# Changes at the interface between an antibody Fv and a tetratricopeptide-repeat protein domain

The target is the tetratricopeptide repeat protein 21A/21B C-terminal ARM domain-containing protein from Phycisphaerae.

Target sequence: MWQKQKYPQAELLFQKAVDLNPSDAQSLNGLGWSQFNQGKVDQAEKTFERVLVIDPAHAAALNGLGWICHGRDQWEKAIEHWEKAVHSTPNATAALNGLATVYMTHGKYDKALKVYERWLKVEPDSQQVKAGLTKARAGLNHDKGNDH

The binder is an antibody Fv, with its heavy chain marked H: and its light chain L:, each numbered sequentially from its first residue.

Starting design, the first reference: VH: EVQLQESGPSLVKPSQTLSLTCSVTGDSIDSFELSWIRKFPGNKLEYMGYILFTGYPNYHPSLKSRISITRDTSKNQYYLQLNSVTTEDTATYYCASLQESVWGAGTTVTVSS VL: DIVLTQSPATLSVTPGDSVSLSCRASQSAGIFLHWYQQKSHESPRLLIKYVHFRHSGIPSRFSGSGSGTDFTLSINSVETEDFGMYFCQQEGPDLDTFGGGTKLEIK

The predicted pose of the binder on its target:
Amino acid sequence: MWQKQKYPQAELLFQKAVDLNPSDAQSLNGLGWSQFNQGKVDQAEKTFERVLVIDPAHAAALNGLGWICHGRDQWEKAIEHWEKAVHSTPNATAALNGLATVYMTHGKYDKALKVYERWLKVEPDSQQVKAGLTKARAGLNHDKGNDH
Amino acid sequence: EVQLQESGPSLVKPSQTLSLTCSVTGDSIDSFELSWIRKFPGNKLEYMGYILFTGYPNYHPSLKSRISITRDTSKNQYYLQLNSVTTEDTATYYCASLQESVWGAGTTVTVSS
Amino acid sequence: DIVLTQSPATLSVTPGDSVSLSCRASQSAGIFLHWYQQKSHESPRLLIKYVHFRHSGIPSRFSGSGSGTDFTLSINSVETEDFGMYFCQQEGPDLDTFGGGTKLEIK
């Protein structure tokens, strides 16, 4: 039995809005995210790219492209998108989360620490961010001889 | 291609220390993070802890008082020690590089008198 | 401290059926949810990473969807080699957690 999914309904509504106004960056971005959340990754990528033609600094579309690149193991390209998102929108916590993820995964603890410090300013009470800070600091300060 | 293989005793007595080795081939262990995960009878998985490629370990809070994860880069090996074992520590133990999506074959350890 | 609840615990199907497996997180996991398959006497095998992305070599009949707290693994036209255990895993900032699993078995 098929489960009812909210994302196909949202996609239909955003597609109608885009048909009425093809240059509406917010409707295109909504379409892209509804496609992404359904796993329609190739379609979502093209839709987010259309958003960037209209608004090259659109943080939510850049974040979407960041996750698409990351999921395809293109982590340097993912960083480029997320850095642009944070540059245009310093409080883009979704993009900060993406940057921290990639930097921690690749052992770039100094860069991850800077990201977590910035994120903590946006969300001072976040236990997730405090945990990330602690891990990044431990990675930087650890003695190489913690074997044996 | 990175490969992982667990080794160690299959039977350990209660109150003793369980010691396992994870041997790595196909890459230097300087290059990735390693996790230890166990599967209990009944198919429950537990994330035990990890060691960063800098050698920094971290542990699940429920195990922190009796677990140690270490490595020897010259032997290209990781080690798990679990002190003061009980029958509840009977499980299949895996080493895994989640970053590389590679798991060892697992080693089953029974804790019994 | 995120708890992952998988349902159903057991799903009995005939090869050729299409199925959906549910994973619910006690708090938002965002995109940090992965799916594993484990067959008898084998180690876990990554199927889907970051909710949507099939791991290399995974057949296209496997797909993932969802966001926030509600996630789904879909298998379109189950094949005989698909029977076994399925786990969701949440990637935390520090430690990961696993769901309790769904057993996919032949009817």
């Amino acid at each position: 039995m098929w489960q009812k999914q909210k994302y196909p309904q949202a996609e239909l509504l955003f597609q109608k809005a885009v048909d009425l106004n093809p240059s509406d960056a917010q409707s295109l971005n909504g379409l892209g995210w509804s496609q992404f959340n359904q796993g329609k990754v190739d379609q979502a990528e093209k839709t987010f790219e259309r958003v960037l033609v209209i608004d090259p600094a659109h943080a939510a579309a850049l974040n979407g492209l960041g996750w698409i690149c990351h999921g395809r193991d293109q982590w340097e390209k993912a960083i480029e998108h997320w850095e642009k998102a944070v540059h245009s929108t310093p409080n883009a916590t979704a993009a900060l989360n993406g940057l921290a993820t990639v930097y921690m995964t690749h052992g770039k603890y100094d860069k991850a620490l800077k990201v977590y410090e910035r994120w903590l300013k946006v969300e001072p009470d976040s236990q997730q961010v405090k945990a990330g800070l602690t891990k990044a600091r431990a990675g930087l300060n650890h003695d190489k001889g913690n074997d044996h | 291609e990175v490969q992982l293989q667990e080794s160690g005793p299959s039977l350990v007595k209660p109150s003793q220390t369980l010691s396992l080795t994870c041997s790595v081939t196909g890459d230097s262990i300087d290059s990735f993070e390693l996790s230890w995960i166990r599967k209990f009878p009944g198919n429950k998985l537990e994330y035990m802890g990890y060691i960063l490629f800098t050698g920094y370990p971290n542990y699940h809070p429920s195990l922190k008082s009796r677990i140690s994860i270490t490595r020897d880069t010259s032997k290209n090996q990781y080690y798990l020690q679990l002190n003061s074992v009980t029958t509840e520590d009977t499980a299949t133990y895996y080493c895994a590089s989640l970053q590389e999506s590679v798991w060892g074959a697992g080693t089953t350890v029974t804790v019994s008198s | 401290d995120i708890v992952l609840t998988q349902s159903p615990a057991t799903l009995s199907v005939t090869p050729g059926d299409s199925v959906s497996l549910s994973c619910r997180a006690s708090q938002s996991a965002g995109i940090f949810l992965h799916w594993y398959q484990q067959k008898s006497h084998e180690s876990p095998r990554l199927l889907i990473k970051y909710v949507h992305f099939r791991h290399s070599g995974i057949p296209s009949r496997f797909s993932g969807s969802g966001s926030g707290t509600d996630f789904t693994l879909s298998i379109n036209s189950v094949e005989t080699e698909d029977f076994g255990m399925y786990f969701c895993q949440q990637e935390g900032p520090d430690l990961d957690t696993f769901g309790g699993g769904t057993k996919l078995e032949i009817k």

Structures and outcomes alike are computed, not measured: each verdict on binding is a prediction that rests on a modelled interface.

## CDR-H2, CDR-L3 and CDR-L2 against the helical surface

The first variant carries the change H:Thr54→Val. H:Thr54 sits in CDR-H2, where it lies against the target's Tyr109. The variant comes out far behind the reference in the prediction, and the reference stays as it is. The model does not settle on a trustworthy placement for the variant, so no contacts can be read for H:Val54. Valine is close to threonine in size but has no hydroxyl, and that lost polarity may be part of the reason.

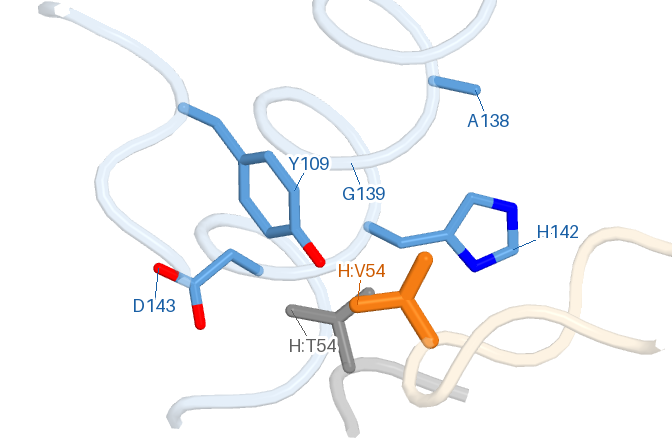
Close-up of H:Thr54→Val, with the old side chain in gray, the new one in orange and the target's Tyr109, Ala138, Gly139, His142 and Asp143 in blue. Each close-up shows one of several predicted models, with close polar atoms joined by dashes; the text counts only contacts that most of the models share.

The next variant is L:Gly92→Tyr, in CDR-L3. Glycine has no side chain beyond a hydrogen, and L:Gly92 makes no steady contact with the target. In the prediction this variant, too, falls far behind, so it is not carried forward. Its placement is also uncertain, and the contacts cannot explain the result. One possible reason is size: tyrosine puts a large ring where the reference has almost nothing.

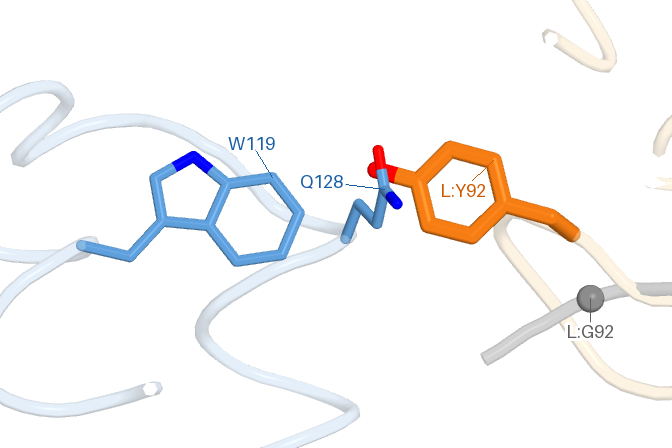
Close-up of L:Gly92→Tyr, with the variant laid onto the earlier design's pose and the target's Trp119 and Gln128 drawn.

In CDR-L2, the change is L:Phe53→Gln. The phenylalanine rests against the target's Phe36, Val41, Ile68 and Gly71, a largely nonpolar group. The prediction puts the variant far behind, and the reference is kept. Once more the modelled pose is too uncertain to show what L:Gln53 touches. A polar amide is probably a poor replacement for an aromatic ring among such neighbours.

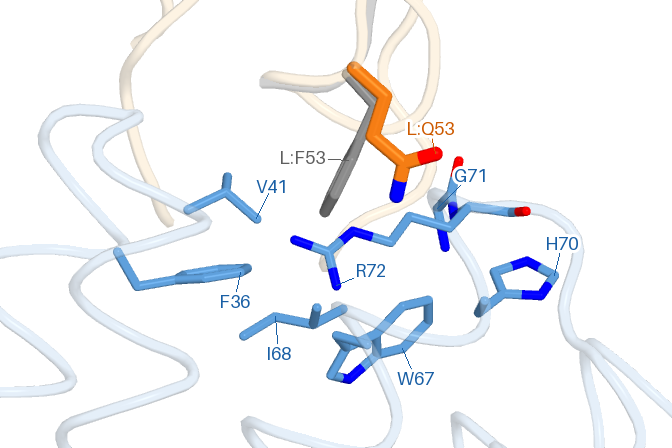
Close-up of L:Phe53→Gln, with the variant laid onto the earlier design's pose and the target's Phe36, Val41, Trp67, Ile68, His70, Gly71 and Arg72 drawn.

Back in CDR-H2, H:Thr54→Trp replaces the same threonine beside the target's Tyr109 with a much larger aromatic residue. Far behind is again the predicted result, and the change is dropped. No reliable pose emerges, so new contacts cannot be listed. Tryptophan removes the hydroxyl, as valine does, and adds considerable bulk; either could contribute.

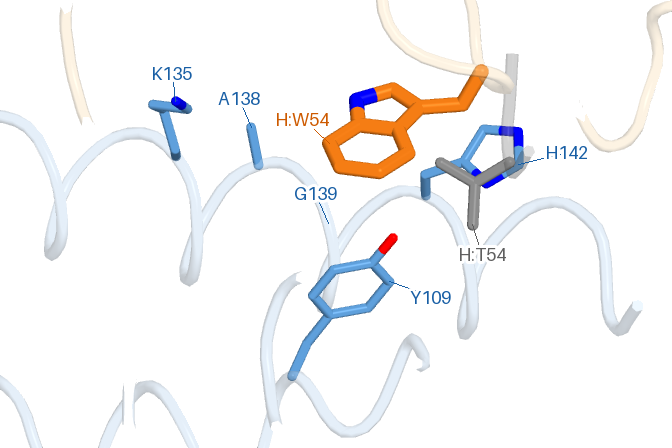
Close-up of H:Thr54→Trp, with the target's Tyr109, Lys135, Ala138, Gly139 and His142 drawn.

## CDR-L1 and CDR-H2 along the repeat helices

The following variant is L:Phe32→Gln, in CDR-L1. L:Phe32 lies against the target's Trp67, Asn97 and Thr101, so its ring faces two polar side chains as well as an aromatic one. This variant comes out far ahead in the prediction and becomes the new reference. L:Gln32 hydrogen-bonds to the target's Asn97 and Thr101. Elsewhere, L:Ser65 gains contact with the target's Gln38, while the backbones of L:Ser67 and L:Asp94 form hydrogen bonds to its Tyr7 and Lys135. The likely reason is that an amide can hydrogen-bond with asparagine and threonine, which a phenylalanine side chain cannot do.

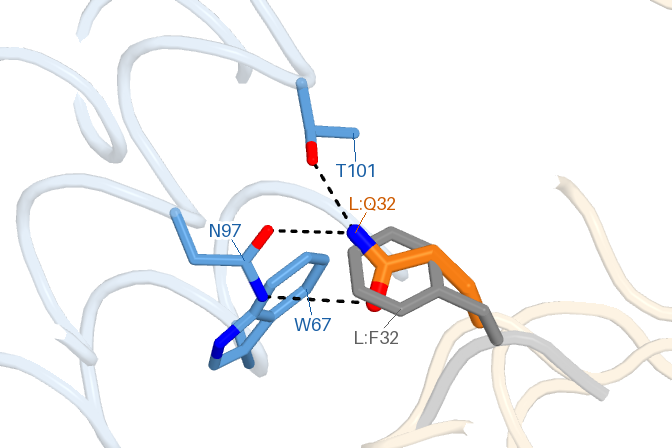
Close-up of L:Phe32→Gln, with the target's Trp67, Asn97 and Thr101 drawn.

With L:Gln32 in place, H:Thr54→Val is tried on the new reference. Here H:Thr54 touches the target's Tyr109, and its side chain hydrogen-bonds to the backbone of Gly139. The variant comes out behind, though not by the wide margin seen on the starting design, and it is not kept. H:Val54 lies against the target's Gly139 and His142, and its backbone hydrogen-bonds to His142. The backbone hydrogen bond from L:Asp94 to the target's Lys135 disappears. Valine's side chain cannot make the hydrogen bond that threonine makes to Gly139, which may account for some of the loss.

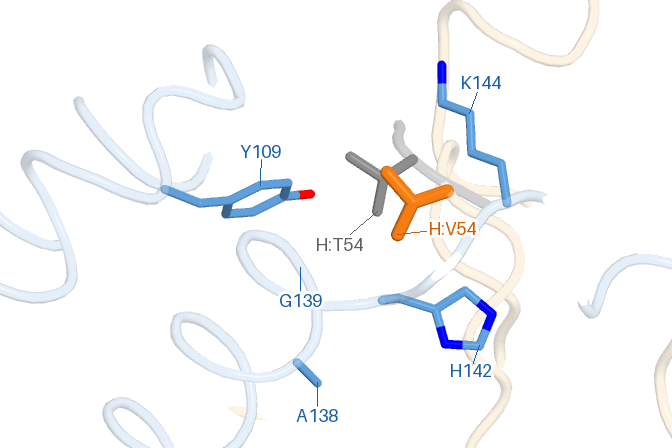
Close-up of H:Thr54→Val on the new reference, with the target's Tyr109, Ala138, Gly139, His142 and Lys144 drawn.

The change L:Ile31→His affects the neighbour of L:Gln32 in CDR-L1. L:Ile31 is in contact with the target's Phe36 and Trp67. Predicted binding comes out ahead, and this variant becomes the reference, now carrying both L:His31 and L:Gln32. L:His31 keeps both of those contacts and adds the target's Trp33. L:Gln32 also touches Trp67, and L:Asp94 now touches Ala131. Some contacts are lost: H:Phe53 no longer reaches the target's His106, H:Thr54 gives up its hydrogen bond to the backbone of Gly139, and L:Asp94 gives up its backbone bond to Lys135. An aromatic ring probably suits this cluster of target aromatics better than an aliphatic side chain.

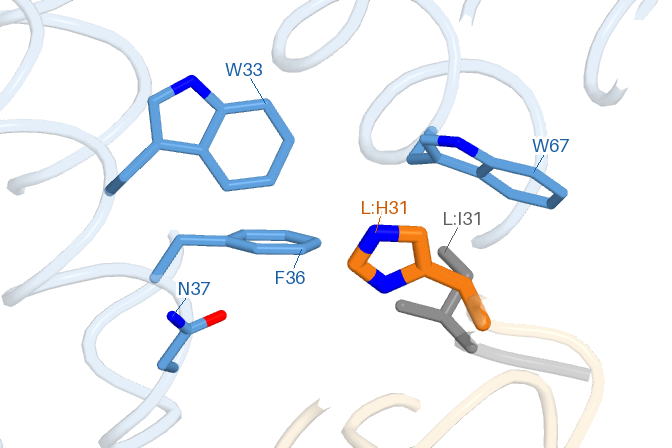
Close-up of L:Ile31→His, with the target's Trp33, Phe36, Asn37 and Trp67 drawn.

## CDR-L3, CDR-L2 and CDR-L1 on the light-chain side

L:Asp94→Ile is a change in CDR-L3, where the aspartate touches the target's Ala131. The variant is behind in the prediction, so L:Asp94 stays. L:Ile94 still touches Ala131, H:Thr54 regains its side-chain hydrogen bond to the backbone of Gly139, and L:Tyr50 loses contact with the target's Thr101. The contacts at position 94 do not explain the result. The change does remove a negative charge, but whether that matters here is unclear.

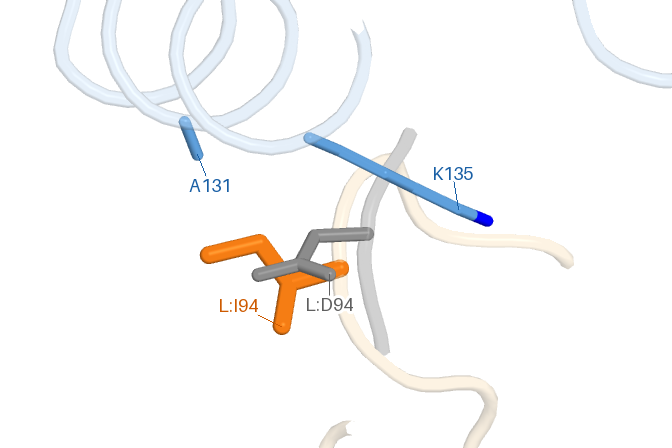
Close-up of L:Asp94→Ile, with the target's Ala131 and Lys135 drawn.

L:Phe53→Gln now returns on the current reference, in which L:Phe53 touches the target's Arg72 as well as Phe36, Val41, Ile68 and Gly71. Once again the prediction has it far behind, and the reference is unchanged. The binder takes up a different pose, and L:Gln53 has no steady contact with the target. The likely reason is the one suggested earlier: a polar side chain does not replace the nonpolar ring.

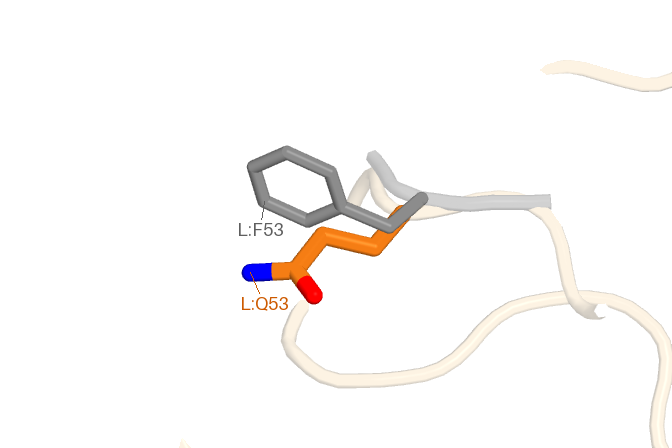
Close-up of L:Phe53→Gln, with the old binder laid onto the new pose and no target residue close enough to be drawn.

L:Phe53→Tyr keeps an aromatic ring at the same place and adds a hydroxyl. Even so, the variant comes out far behind, and phenylalanine remains. L:Tyr53 touches only the target's Val41 and Gly71, losing Phe36, Ile68 and Arg72, while the backbone of H:Thr54 gains a hydrogen bond to His142. The added polar group may fit poorly among mostly nonpolar neighbours.

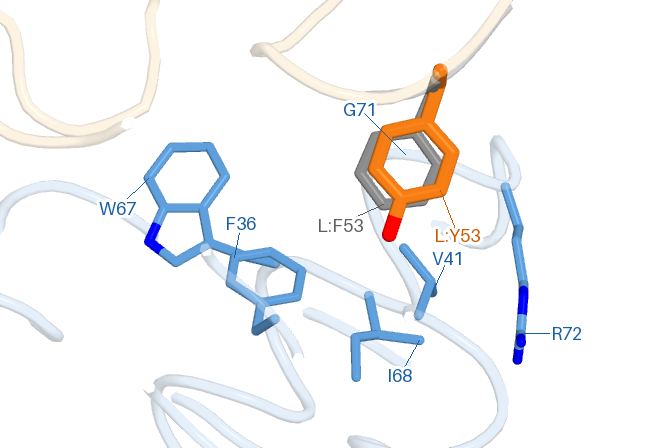
Close-up of L:Phe53→Tyr, with the target's Phe36, Val41, Trp67, Ile68, Gly71 and Arg72 drawn.

In CDR-L1, L:His31→Trp exchanges one aromatic side chain for a larger one. L:His31 is in contact with the target's Trp33, Phe36 and Trp67. The two designs come out level in the prediction, and the reference keeps its histidine. L:Trp31 touches the same three target residues. L:Asp94 regains its backbone hydrogen bond to Lys135 but loses contact with Ala131. The similar result is in keeping with both side chains being aromatic.

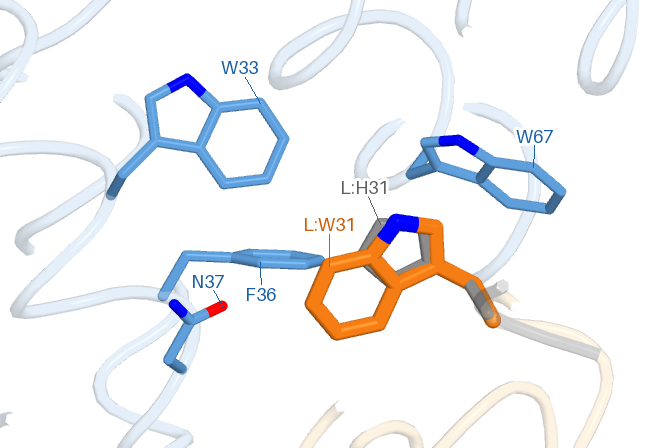
Close-up of L:His31→Trp, with the target's Trp33, Phe36, Asn37 and Trp67 drawn.

L:Phe53→Ser replaces the CDR-L2 ring, with its five target contacts, by a small polar side chain. The predicted outcome is far behind, and the change is not carried forward. The pose differs from the reference, and L:Ser53 makes no steady contact with the target. Serine is probably both too small and too polar to stand in for phenylalanine.

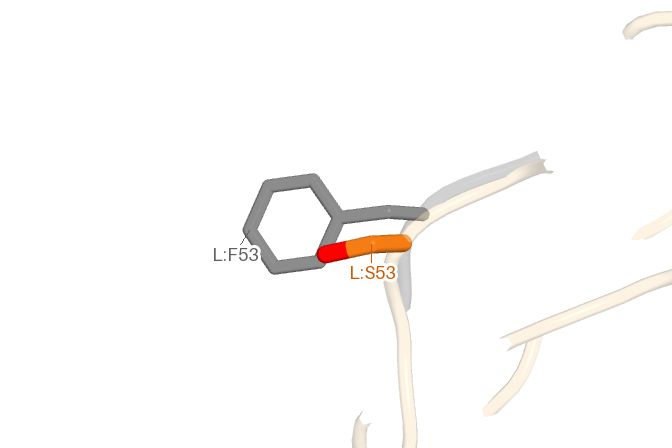
Close-up of L:Phe53→Ser, with the old binder laid onto the new pose and no target residue close enough to be drawn.

L:Phe53→Met puts a flexible, nonpolar side chain at the same site. This variant is behind as well, but by less than the glutamine, tyrosine and serine variants, and L:Phe53 is retained. L:Met53 keeps the target's Val41, Gly71 and Arg72 but loses Phe36 and Ile68. L:Lys49 gains contact with Gly71, and L:Asp94 loses Ala131. Methionine's nonpolar character may limit the loss, though it brings no aromatic ring.

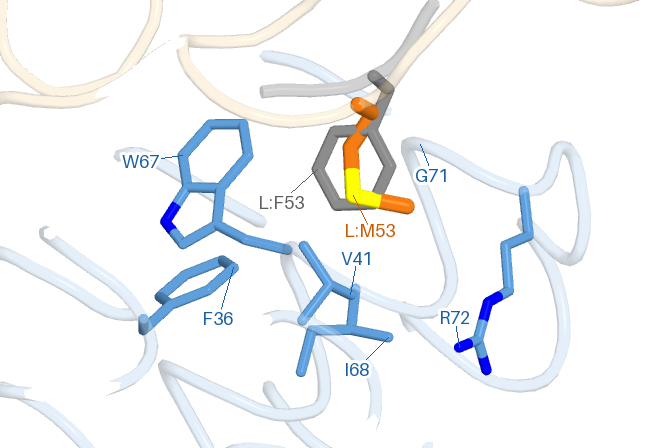
Close-up of L:Phe53→Met, with the target's Phe36, Val41, Trp67, Ile68, Gly71 and Arg72 drawn.

## CDR-L3 beside the central helices

With L:Pro93→Tyr, a proline that touches the target's Gln128 gives way to a large aromatic residue. The variant comes out level with the reference, which is left unchanged. L:Tyr93 hydrogen-bonds to the target's Asn97 and touches Tyr116, Trp119 and Gln128. H:Thr54 and H:Gln99 gain side-chain hydrogen bonds to the backbones of Gly139 and Thr105, and the backbone of L:Asp94 bonds to Lys135. Against this, L:His31 loses Trp33 and L:Asp94 loses Ala131. The gains may be offset by these losses, but the contacts alone do not settle it.

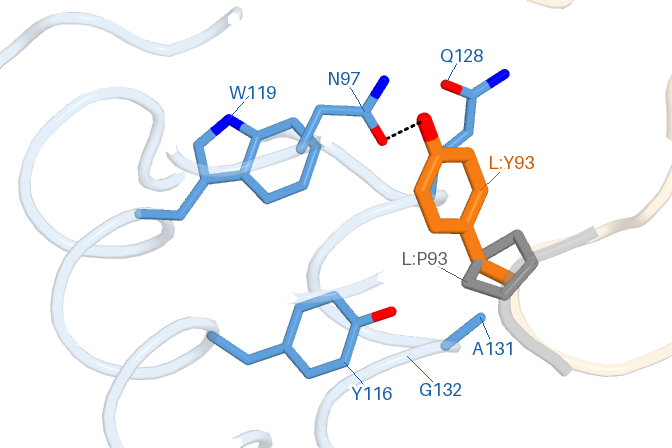
Close-up of L:Pro93→Tyr, with the target's Asn97, Tyr116, Trp119, Gln128, Ala131 and Gly132 drawn.

L:Glu91→Asp shortens an acidic side chain that makes only slight contact with the target's Thr101 and Thr105. In the prediction the shorter residue comes out behind, and L:Glu91 is kept. L:Asp91 has no steady contact. H:Phe53 gains a backbone hydrogen bond to Tyr109, and H:Thr54 a side-chain bond to the backbone of Gly139, but the salt bridge between H:Glu33 and the target's Lys135 is lost, as is the contact between L:Tyr50 and Thr101. Since the charge is unchanged, the shorter reach is a plausible reason.

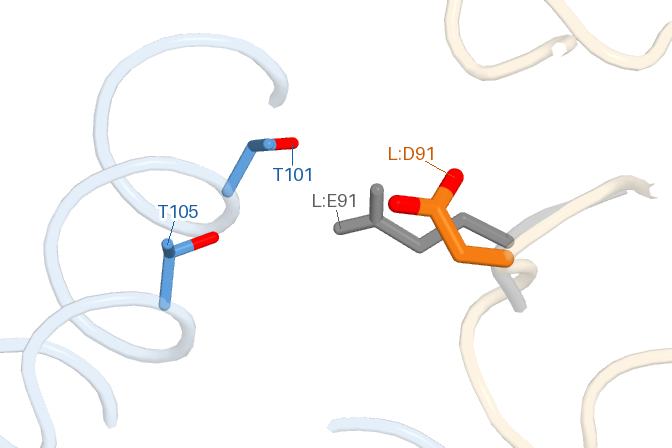
Close-up of L:Glu91→Asp, with the target's Thr101 and Thr105 drawn.

## CDR-L1 and CDR-H2 around Trp67 and Ala138

L:Gln32→Tyr acts on the glutamine that touches the target's Trp67 and hydrogen-bonds to Asn97 and Thr101. The variant comes out far behind, and L:Gln32 stays. Yet L:Tyr32 touches all three target residues, keeps hydrogen bonds to Asn97 and Thr101, and adds one to the backbone of Asn97. H:Phe53 and H:Thr54 also gain contacts, while L:His31 loses Trp33, L:Tyr50 loses Thr101 and L:Asp94 loses Ala131. The local contacts do not explain so large a drop; the bulk of the ring may disturb its surroundings.

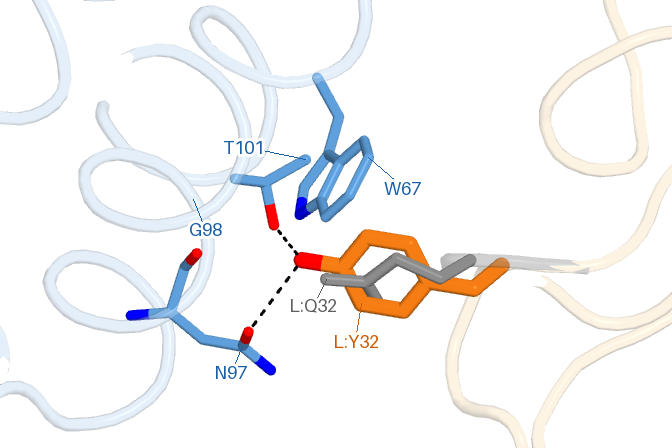
Close-up of L:Gln32→Tyr, with the target's Trp67, Asn97, Gly98 and Thr101 drawn.

H:Tyr56→Ile, in CDR-H2, replaces an aromatic side chain that touches the target's Ala138. The prediction separates the two designs hardly at all, and the tyrosine is kept. H:Ile56 touches the same alanine, and H:Thr54 gains a side-chain hydrogen bond to its backbone. A small nonpolar partner such as alanine probably accepts either side chain.

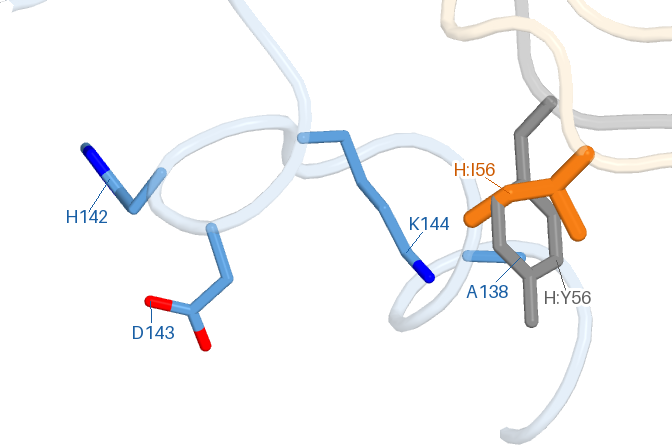
Close-up of H:Tyr56→Ile, with the target's Ala138, His142, Asp143 and Lys144 drawn.

The overall best is therefore the reference with L:Ile31→His + L:Phe32→Gln, which comes out far ahead of the starting design in the prediction.

Final design: VH: EVQLQESGPSLVKPSQTLSLTCSVTGDSIDSFELSWIRKFPGNKLEYMGYILFTGYPNYHPSLKSRISITRDTSKNQYYLQLNSVTTEDTATYYCASLQESVWGAGTTVTVSS VL: DIVLTQSPATLSVTPGDSVSLSCRASQSAGHQLHWYQQKSHESPRLLIKYVHFRHSGIPSRFSGSGSGTDFTLSINSVETEDFGMYFCQQEGPDLDTFGGGTKLEIK

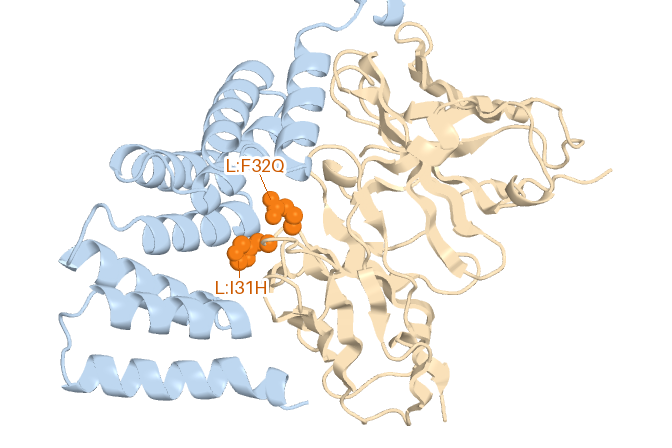
The whole final complex, with the target in pale blue, the binder in pale orange and the side chains that differ from the start as orange spheres.

## What this target wants from a binder

The predictions favor a light chain that matches two kinds of surface side by side. At L:53, they favor phenylalanine against the target's Phe36, Val41, Ile68, Gly71 and Arg72. Glutamine, serine and tyrosine all fall far behind there, and methionine falls behind by less, so a nonpolar aromatic side chain is the safest choice. At L:31, an aromatic residue suits Trp33, Phe36 and Trp67: histidine comes out ahead of isoleucine and level with tryptophan.

At L:32, next to Trp67, Asn97 and Thr101, glutamine is favored over both phenylalanine and tyrosine. Hydrogen bonding may help, but the tyrosine variant shows that hydrogen bonds alone are not enough.

In CDR-L3, the predictions favor keeping L:Glu91 at its full length, L:Asp94 and the small L:Gly92, although each rests on a single replacement. L:93 is more tolerant, with proline and tyrosine level. In CDR-H2, H:Thr54 is favored over valine and tryptophan, though its contacts shift between references and its hydrogen bond to Gly139 is not always present. H:56 accepts tyrosine or isoleucine.

The final model also pairs H:Glu33 with the target's Lys135, H:Arg71 with Asp147 and L:Lys49 with Asp73. No variant replaces these charged residues, so their value is untested, but keeping the opposite charges is a sensible default. What to avoid is clearer: polar groups at L:53, large rings at L:32 and L:92, and the loss of threonine at H:54.